The binder covered a largely helical surface of a YgiT-type zinc finger domain-containing protein from Syntrophobacterales, where hydrophobic and aromatic side chains lay among charged ones and loops bordered the site. The starting design was a 69-residue minibinder with three helices.

Target sequence: MCFHQKVRCVCGKEEAYIFHKDNILPEEVVIEVFCPECSNRAEWNPEEMIRDGGWIIHYDMEIAEYFFKQKKISYRLTPEFIFDKEYCSWYGLSPHDIEENRRLSEEIAGIKHASLRDYYEAFRKRRIERVKELQKQGFRKAMDPH

Starting binder sequence: SLDEIAEELKEILRERIAELYPDRAEELNKKMERIFDEYAEAVGVRSMDDLVQVAYETSRRIARIAANQ

A model of the two together, with the target as the first chain:
Amino acid sequence: MCFHQKVRCVCGKEEAYIFHKDNILPEEVVIEVFCPECSNRAEWNPEEMIRDGGWIIHYDMEIAEYFFKQKKISYRLTPEFIFDKEYCSWYGLSPHDIEENRRLSEEIAGIKHASLRDYYEAFRKRRIERVKELQKQGFRKAMDPH
Amino acid sequence: SLDEIAEELKEILRERIAELYPDRAEELNKKMERIFDEYAEAVGVRSMDDLVQVAYETSRRIARIAANQ
């Protein structure tokens, strides 16, 4: 079972949607998030932090290790492992990806009554172009092959 | 209904899998079904728009799996 949460940047101006795969890691594993405007305020620690698209997530690695141990999962835990395996990463391809998808759906809403196939293909075409933009911005999850 | 929409989207994905990965269609379709259902549960599907997003993200995941063999 999976869930997601919304986490506010330390500056209070930006929010990120975080995805939790398999309900292993609790919300508390996210200590804090830094948006690109605030990332220079972070005391960078690669043992506990991941950078993605100019954002930083600071994980509580003690909490992460505890919950992986409770599930009897024997992995060498790193911020990259937690993020790249989606145990605690963006909800979608970026911090705002879910909201961008909603806006995209609104832009093409006029054709959803015509045919589900046409609506899906219109969404897919638009989404591919958005994914290319995310790739240029350096988001790790957008670098997947298509 | 949302169940009918989900099944229709899965059919679209099956057609694409058969076109793009004919030699692995049976394997990848089984993974597609599981991944689709996992993402739908995680999102908490409330609408057709949610299911369309789930279908797209499922297709991306299948493409990644196919590329990594």

Binder helices 1 and 3 lay against the target helix running through L116 to R127, while helix 2 reached target F19 and Y91. All structures were computed, and every effect on binding was a computational judgement of the modelled interface rather than a measurement. Each design carried one mutation in the binder and was compared with the baseline, the best design up to that point.

## Design 1: I12Y

Computationally, the binder carrying I12Y bound comparably to the baseline. In helix 1, I12 had rested against target R117 and Y120. Tyrosine kept both contacts and also reached target E121, forming a hydrogen bond. The site evidently had room for a ring, but the extra bond brought no advantage and the starting design remained the baseline.

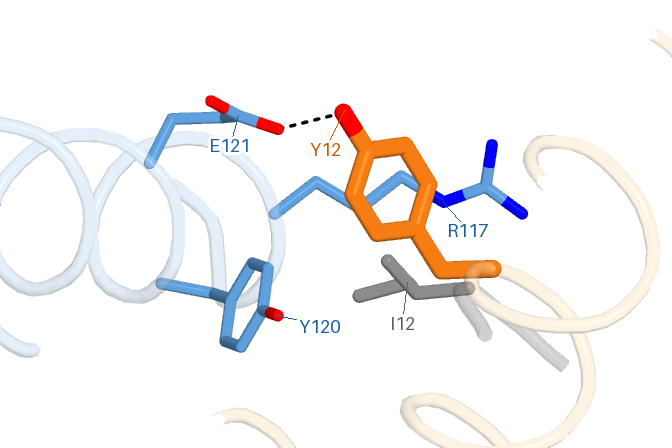
Close-up of I12Y, with the old side chain in gray, the new one in orange and target R117, Y120 and E121 in blue. In every panel, a dashed line is a polar contact in that particular model; a bond that most other predictions lack is treated as absent in the text.

## Design 2: E41K

When introduced into the binder, E41K had no predicted effect on binding. The helix 2 glutamate had only grazed target M1, and lysine did no more than brush target C2. The charge reversal probably mattered little so near the edge of the interface, and it was not kept.

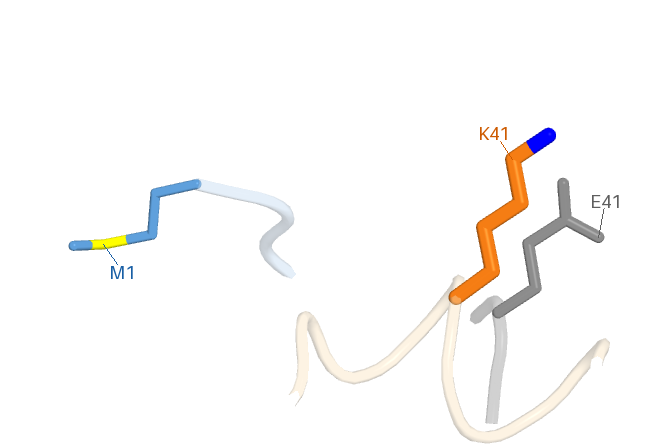
Close-up of E41K with target M1.

## Design 3: V52E

With V52E in place, the target was predicted to be engaged far worse than by the baseline. V52, in helix 3, had nestled among target Y119, Y120 and F123, whereas the mutant could not be placed reliably on the target. A carboxylate is costly to strip of water, and these aromatic rings probably offered little compensation. Valine was retained.

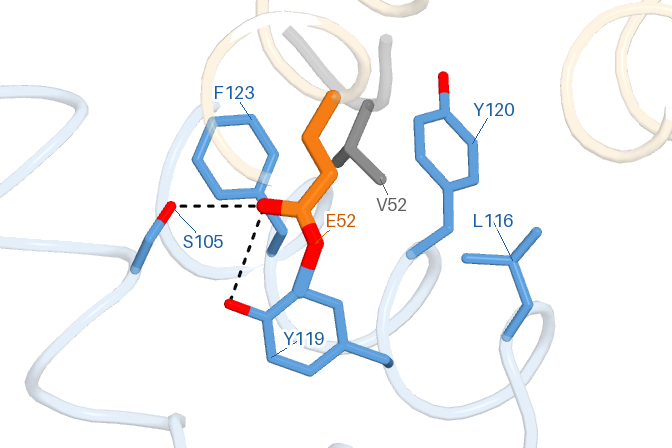
Close-up of V52E with target S105, L116, Y119, Y120 and F123.

## Design 4: R16Q

R16Q left the modelled interaction undisturbed. In helix 1, R16 had formed a salt bridge with target E121 but also lay against the like-charged target R124. Glutamine made only a hydrogen bond to E121. Losing an attraction and a repulsion together may have balanced out, and the baseline stood.

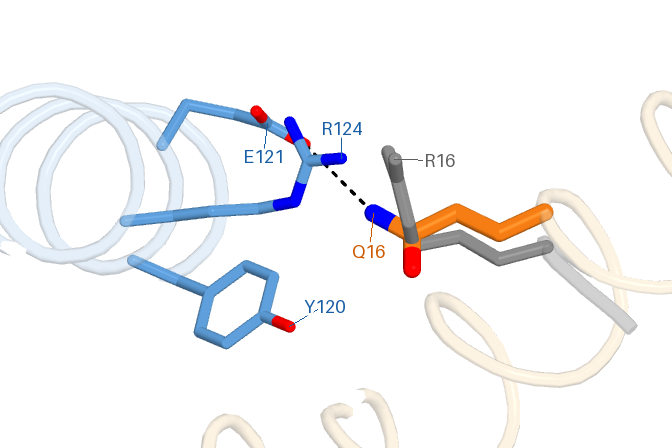
Close-up of R16Q with target Y120, E121 and R124.

## Design 5: V43A

The binder carrying V43A was computed to bind about as well as the baseline. V43, in helix 2, had touched target Y91, which the shorter alanine no longer reached. Neighbouring A42 also lost its target contacts, while helix 3 gained contacts with target I128 and A142. The helix 2 packing appeared dispensable, though the mutation was not adopted.

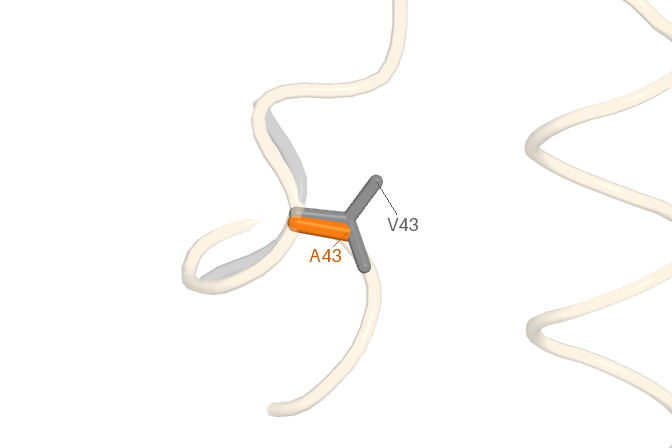
Close-up of V43A, with the old binder laid onto the new pose and no target residue near enough to draw.

## Design 6: A55Q

Introducing A55Q severely impaired predicted binding. A55, in helix 3, had sat against target Y120. Glutamine still touched that ring, but binder L9 lost its own contact with it, and binder A42 came away from target C2 and F19. The longer, polar side chain probably crowded a close fit between Y120 and binder helices 1 and 3. Alanine was retained.

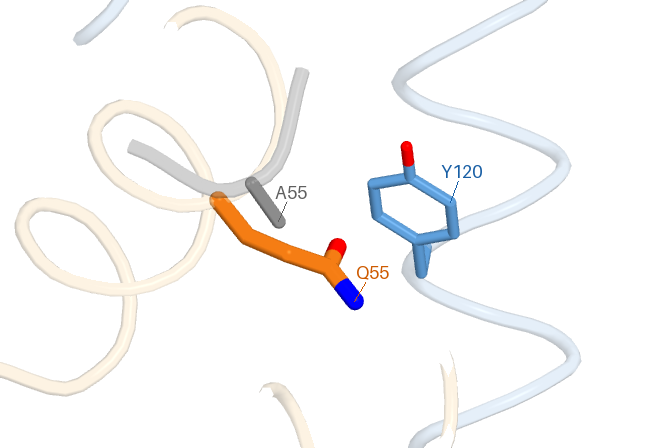
Close-up of A55Q with target Y120.

## Design 7: R60A

With R60A in place, the target was engaged as well as by the baseline in the prediction. R60, in helix 3, had contacted target L93 and H146, hydrogen-bonded to the backbone of target K141 and formed a salt bridge with target D144. Alanine kept none of these, suggesting that this network near the target's C-terminus contributed little overall. The baseline was unchanged.

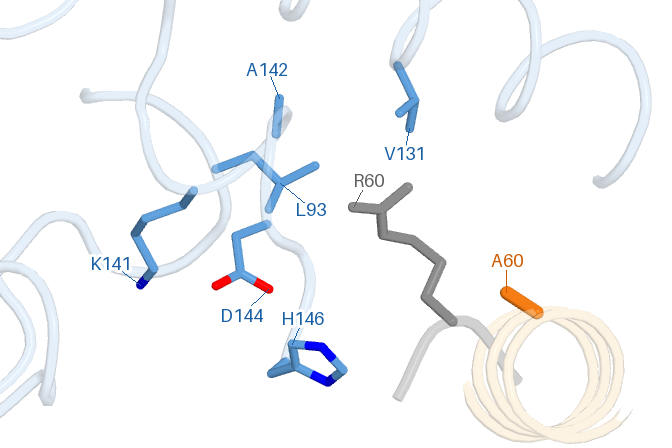
Close-up of R60A with target L93, V131, K141, A142, D144 and H146.

## Design 8: A67L

The computed interaction was unaffected by A67L. Near the end of helix 3, A67 had touched target P145, and leucine made no lasting contact despite its larger hydrophobic surface. This peripheral position seemed to offer no pocket to fill, and the mutation was dropped.

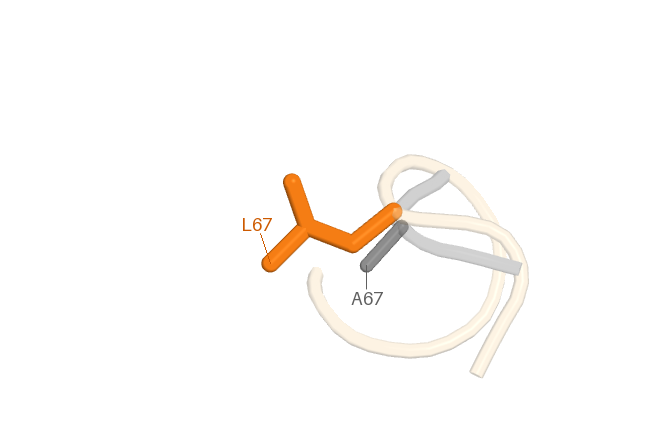
Close-up of A67L, with the old binder superimposed on the new pose and no target residue within drawing range.

## Design 9: R60M

Computationally, the R60M binder performed comparably to the baseline. Methionine is long and flexible like arginine but uncharged, and it preserved neither the polar bonds nor the packing against target L93 and H146. The binder also shifted on the target. As with alanine, the result suggested that the arginine's contacts were expendable, and the baseline stood.

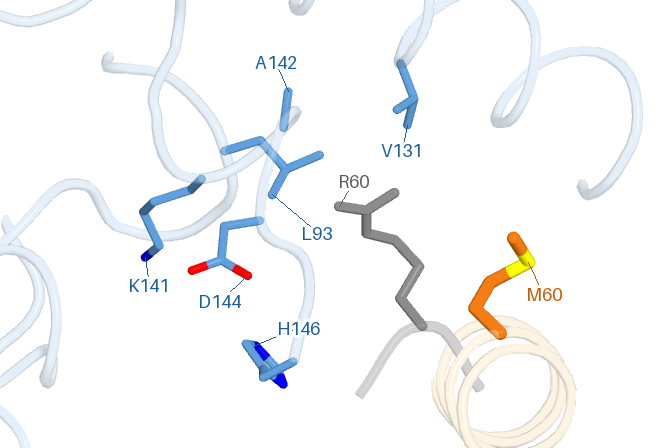
Close-up of R60M with target L93, V131, K141, A142, D144 and H146.

## Design 10: Y56D

When placed in the binder, Y56D made no appreciable difference to predicted binding. The helix 3 tyrosine had lain against target F123, R124 and R127. Aspartate still touched F123 and formed salt bridges with both arginines, so charge pairing may have made up for the lost ring. Unlike position 52, this site offered a carboxylate positive partners. The mutation was not carried forward.

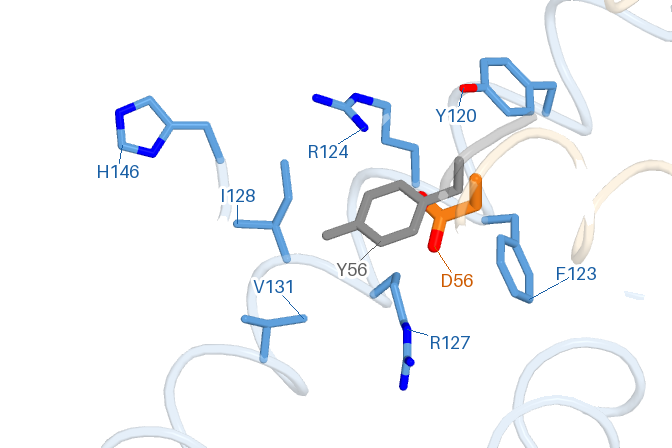
Close-up of Y56D with target residues including F123, R124 and R127.

## Design 11: Q53P

With Q53P in place, the target was predicted to be engaged better than by the baseline. Proline, in the early part of helix 3, touched target N101 and F123 just as glutamine had. Elsewhere, binder Y39 gained contact with target Y91 and binder R61 formed a salt bridge with target E86, while two minor alanine contacts disappeared. Proline restricts the backbone and may have subtly reseated the helix, although its own contacts did not explain the gain. This design became the baseline.

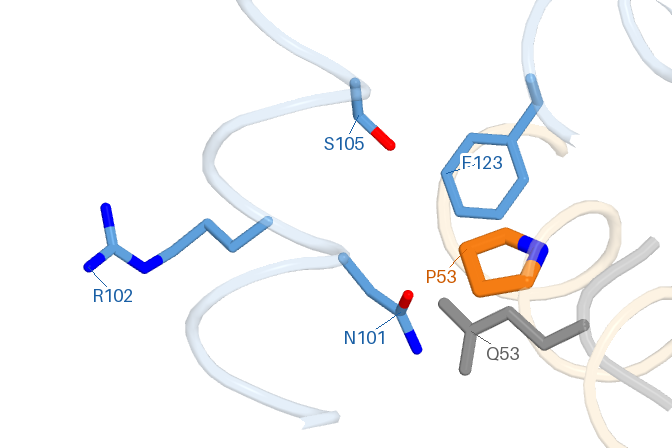
Close-up of Q53P with target N101, R102, S105 and F123.

## Design 12: N29S

N29S left the predicted interaction as it was in the new baseline. Neither asparagine nor serine at this helix 2 position made sustained contact with the target, consistent with a neutral exchange of small polar residues outside the interface. It was not kept.

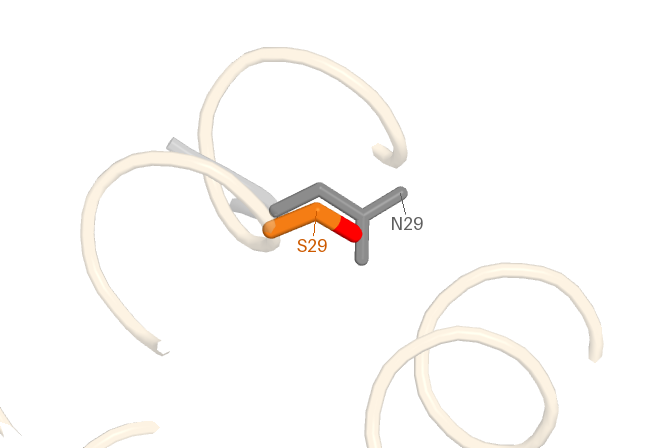
Close-up of N29S, with no target residue near enough to draw.

## Design 13: L13Y

The binder carrying L13Y was modelled as binding comparably to the baseline. L13, in helix 1, had only skimmed target Y120, and tyrosine found no steady partner. Binder I12 lost contact with Y120, while binder R34 gained a salt bridge with target D22. The added bulk seemed to redistribute contacts without net benefit, and leucine stayed.

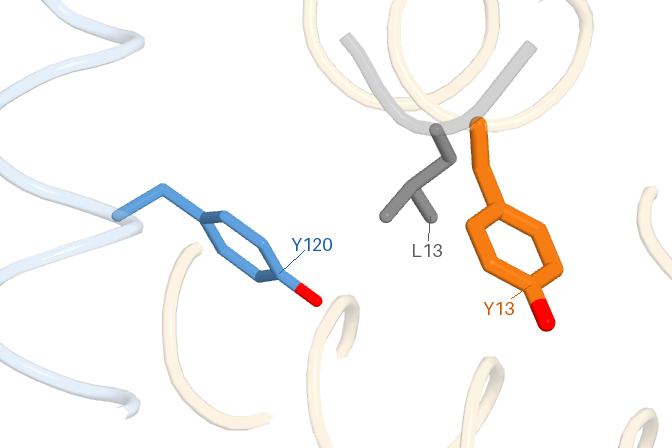
Close-up of L13Y with target Y120.

## Design 14: L9D

Once introduced, L9D greatly weakened predicted binding. L9, in helix 1, had been seated against target L116 and Y120, and with aspartate no dependable binding arrangement emerged. As at position 52, the likely cause was the replacement of hydrophobic packing with a charge that had no partner. Leucine was retained.

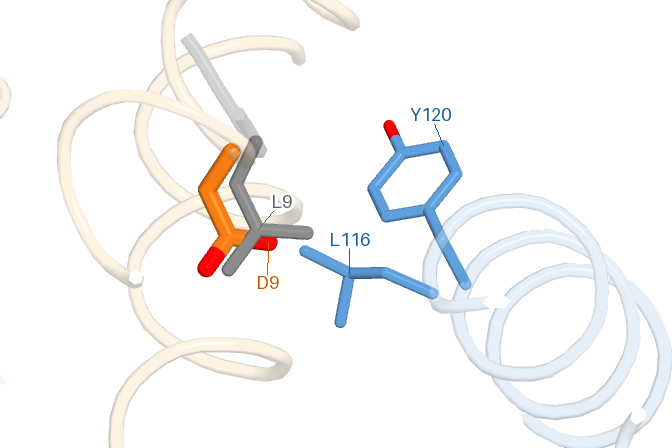
Close-up of L9D with target L116 and Y120.

## Design 15: D49K

With D49K in place, computed engagement of the target matched the baseline. Near the start of helix 3, D49 had hydrogen-bonded to target Y119. Lysine instead touched target A109 and made a backbone hydrogen bond with target S105. The position apparently accepted either charge by changing partners, and the baseline was kept.

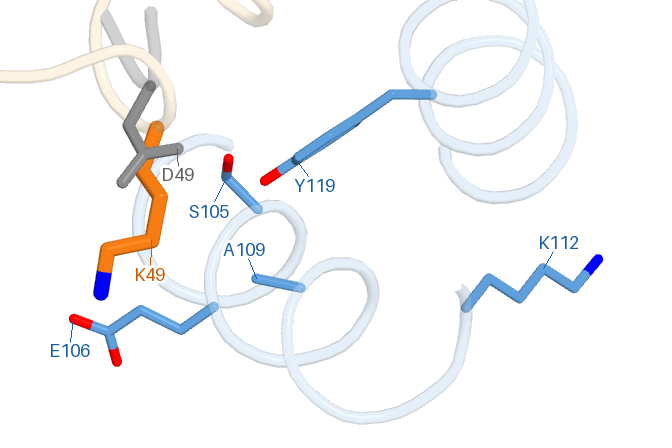
Close-up of D49K with target S105, E106, A109, K112 and Y119.

## Design 16: R61K

The modelled interaction was undisturbed by R61K. In helix 3, R61 had formed a salt bridge with target E86 and leaned on target Y91. Lysine preserved the charge and the salt bridge, so the loss of the Y91 contact appeared unimportant. Arginine remained in the baseline.

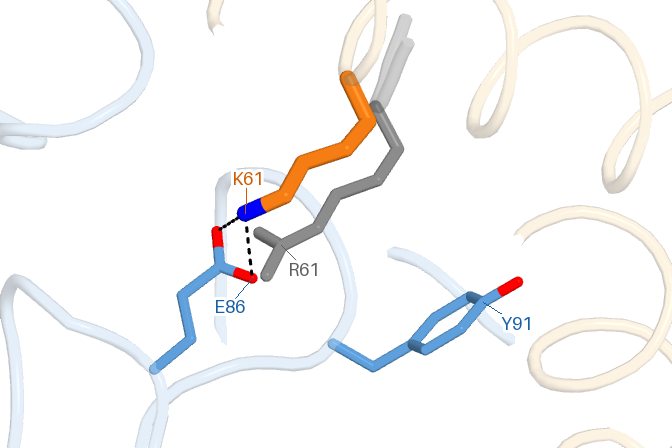
Close-up of R61K with target E86 and Y91.

## Design 17: Y56F

Computationally, the binder carrying Y56F bound more favorably than the baseline. Phenylalanine kept the tyrosine's packing against target F123, R124 and R127 but, lacking the hydroxyl, lost a hydrogen bond to target H146. Binder R64 also lost a salt bridge with target E86. The contacts did not account for the gain, though the hydroxyl was evidently unnecessary, as Y56D had also suggested. The mutation was carried forward.

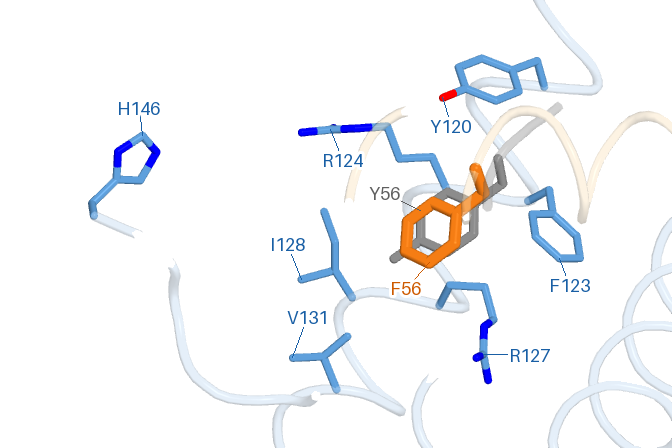
Close-up of Y56F with target residues including F123, R124, R127 and H146.

## Final design and interface requirements

The best design overall was Q53P+Y56F, which was predicted to bind far better than the starting design, through a well-defined modelled interface.

Final binder sequence: SLDEIAEELKEILRERIAELYPDRAEELNKKMERIFDEYAEAVGVRSMDDLVPVAFETSRRIARIAANQ

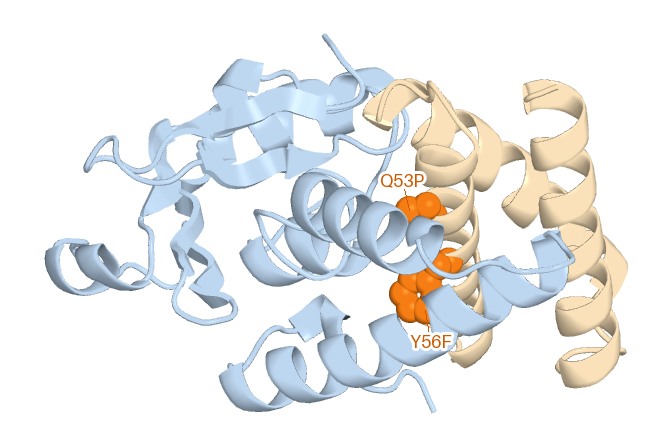
The final complex, with the target in pale blue, the binder in pale orange and the side chains that differ from the start as orange spheres.

The predictions favored a close, nonpolar fit around target L116, Y119, Y120 and F123. Binder positions 9, 52 and 55 appeared to carry this interface, with a hydrophobic leucine at 9, a compact valine at 52 and a small alanine at 55. Beside this core, the predictions preferred proline at 53 and phenylalanine at 56, against target F123, R124 and R127, although aspartate at 56 had matched tyrosine in the starting binder.

Binder positions 12, 13, 16, 41, 43, 49, 60, 61 and 67 tolerated the substitutions tried, and gaining or losing individual polar bonds there made little computed difference. The changes the predictions argued against were an acidic residue at 9 or 52 and a larger polar side chain at 55, all at positions facing target Y120.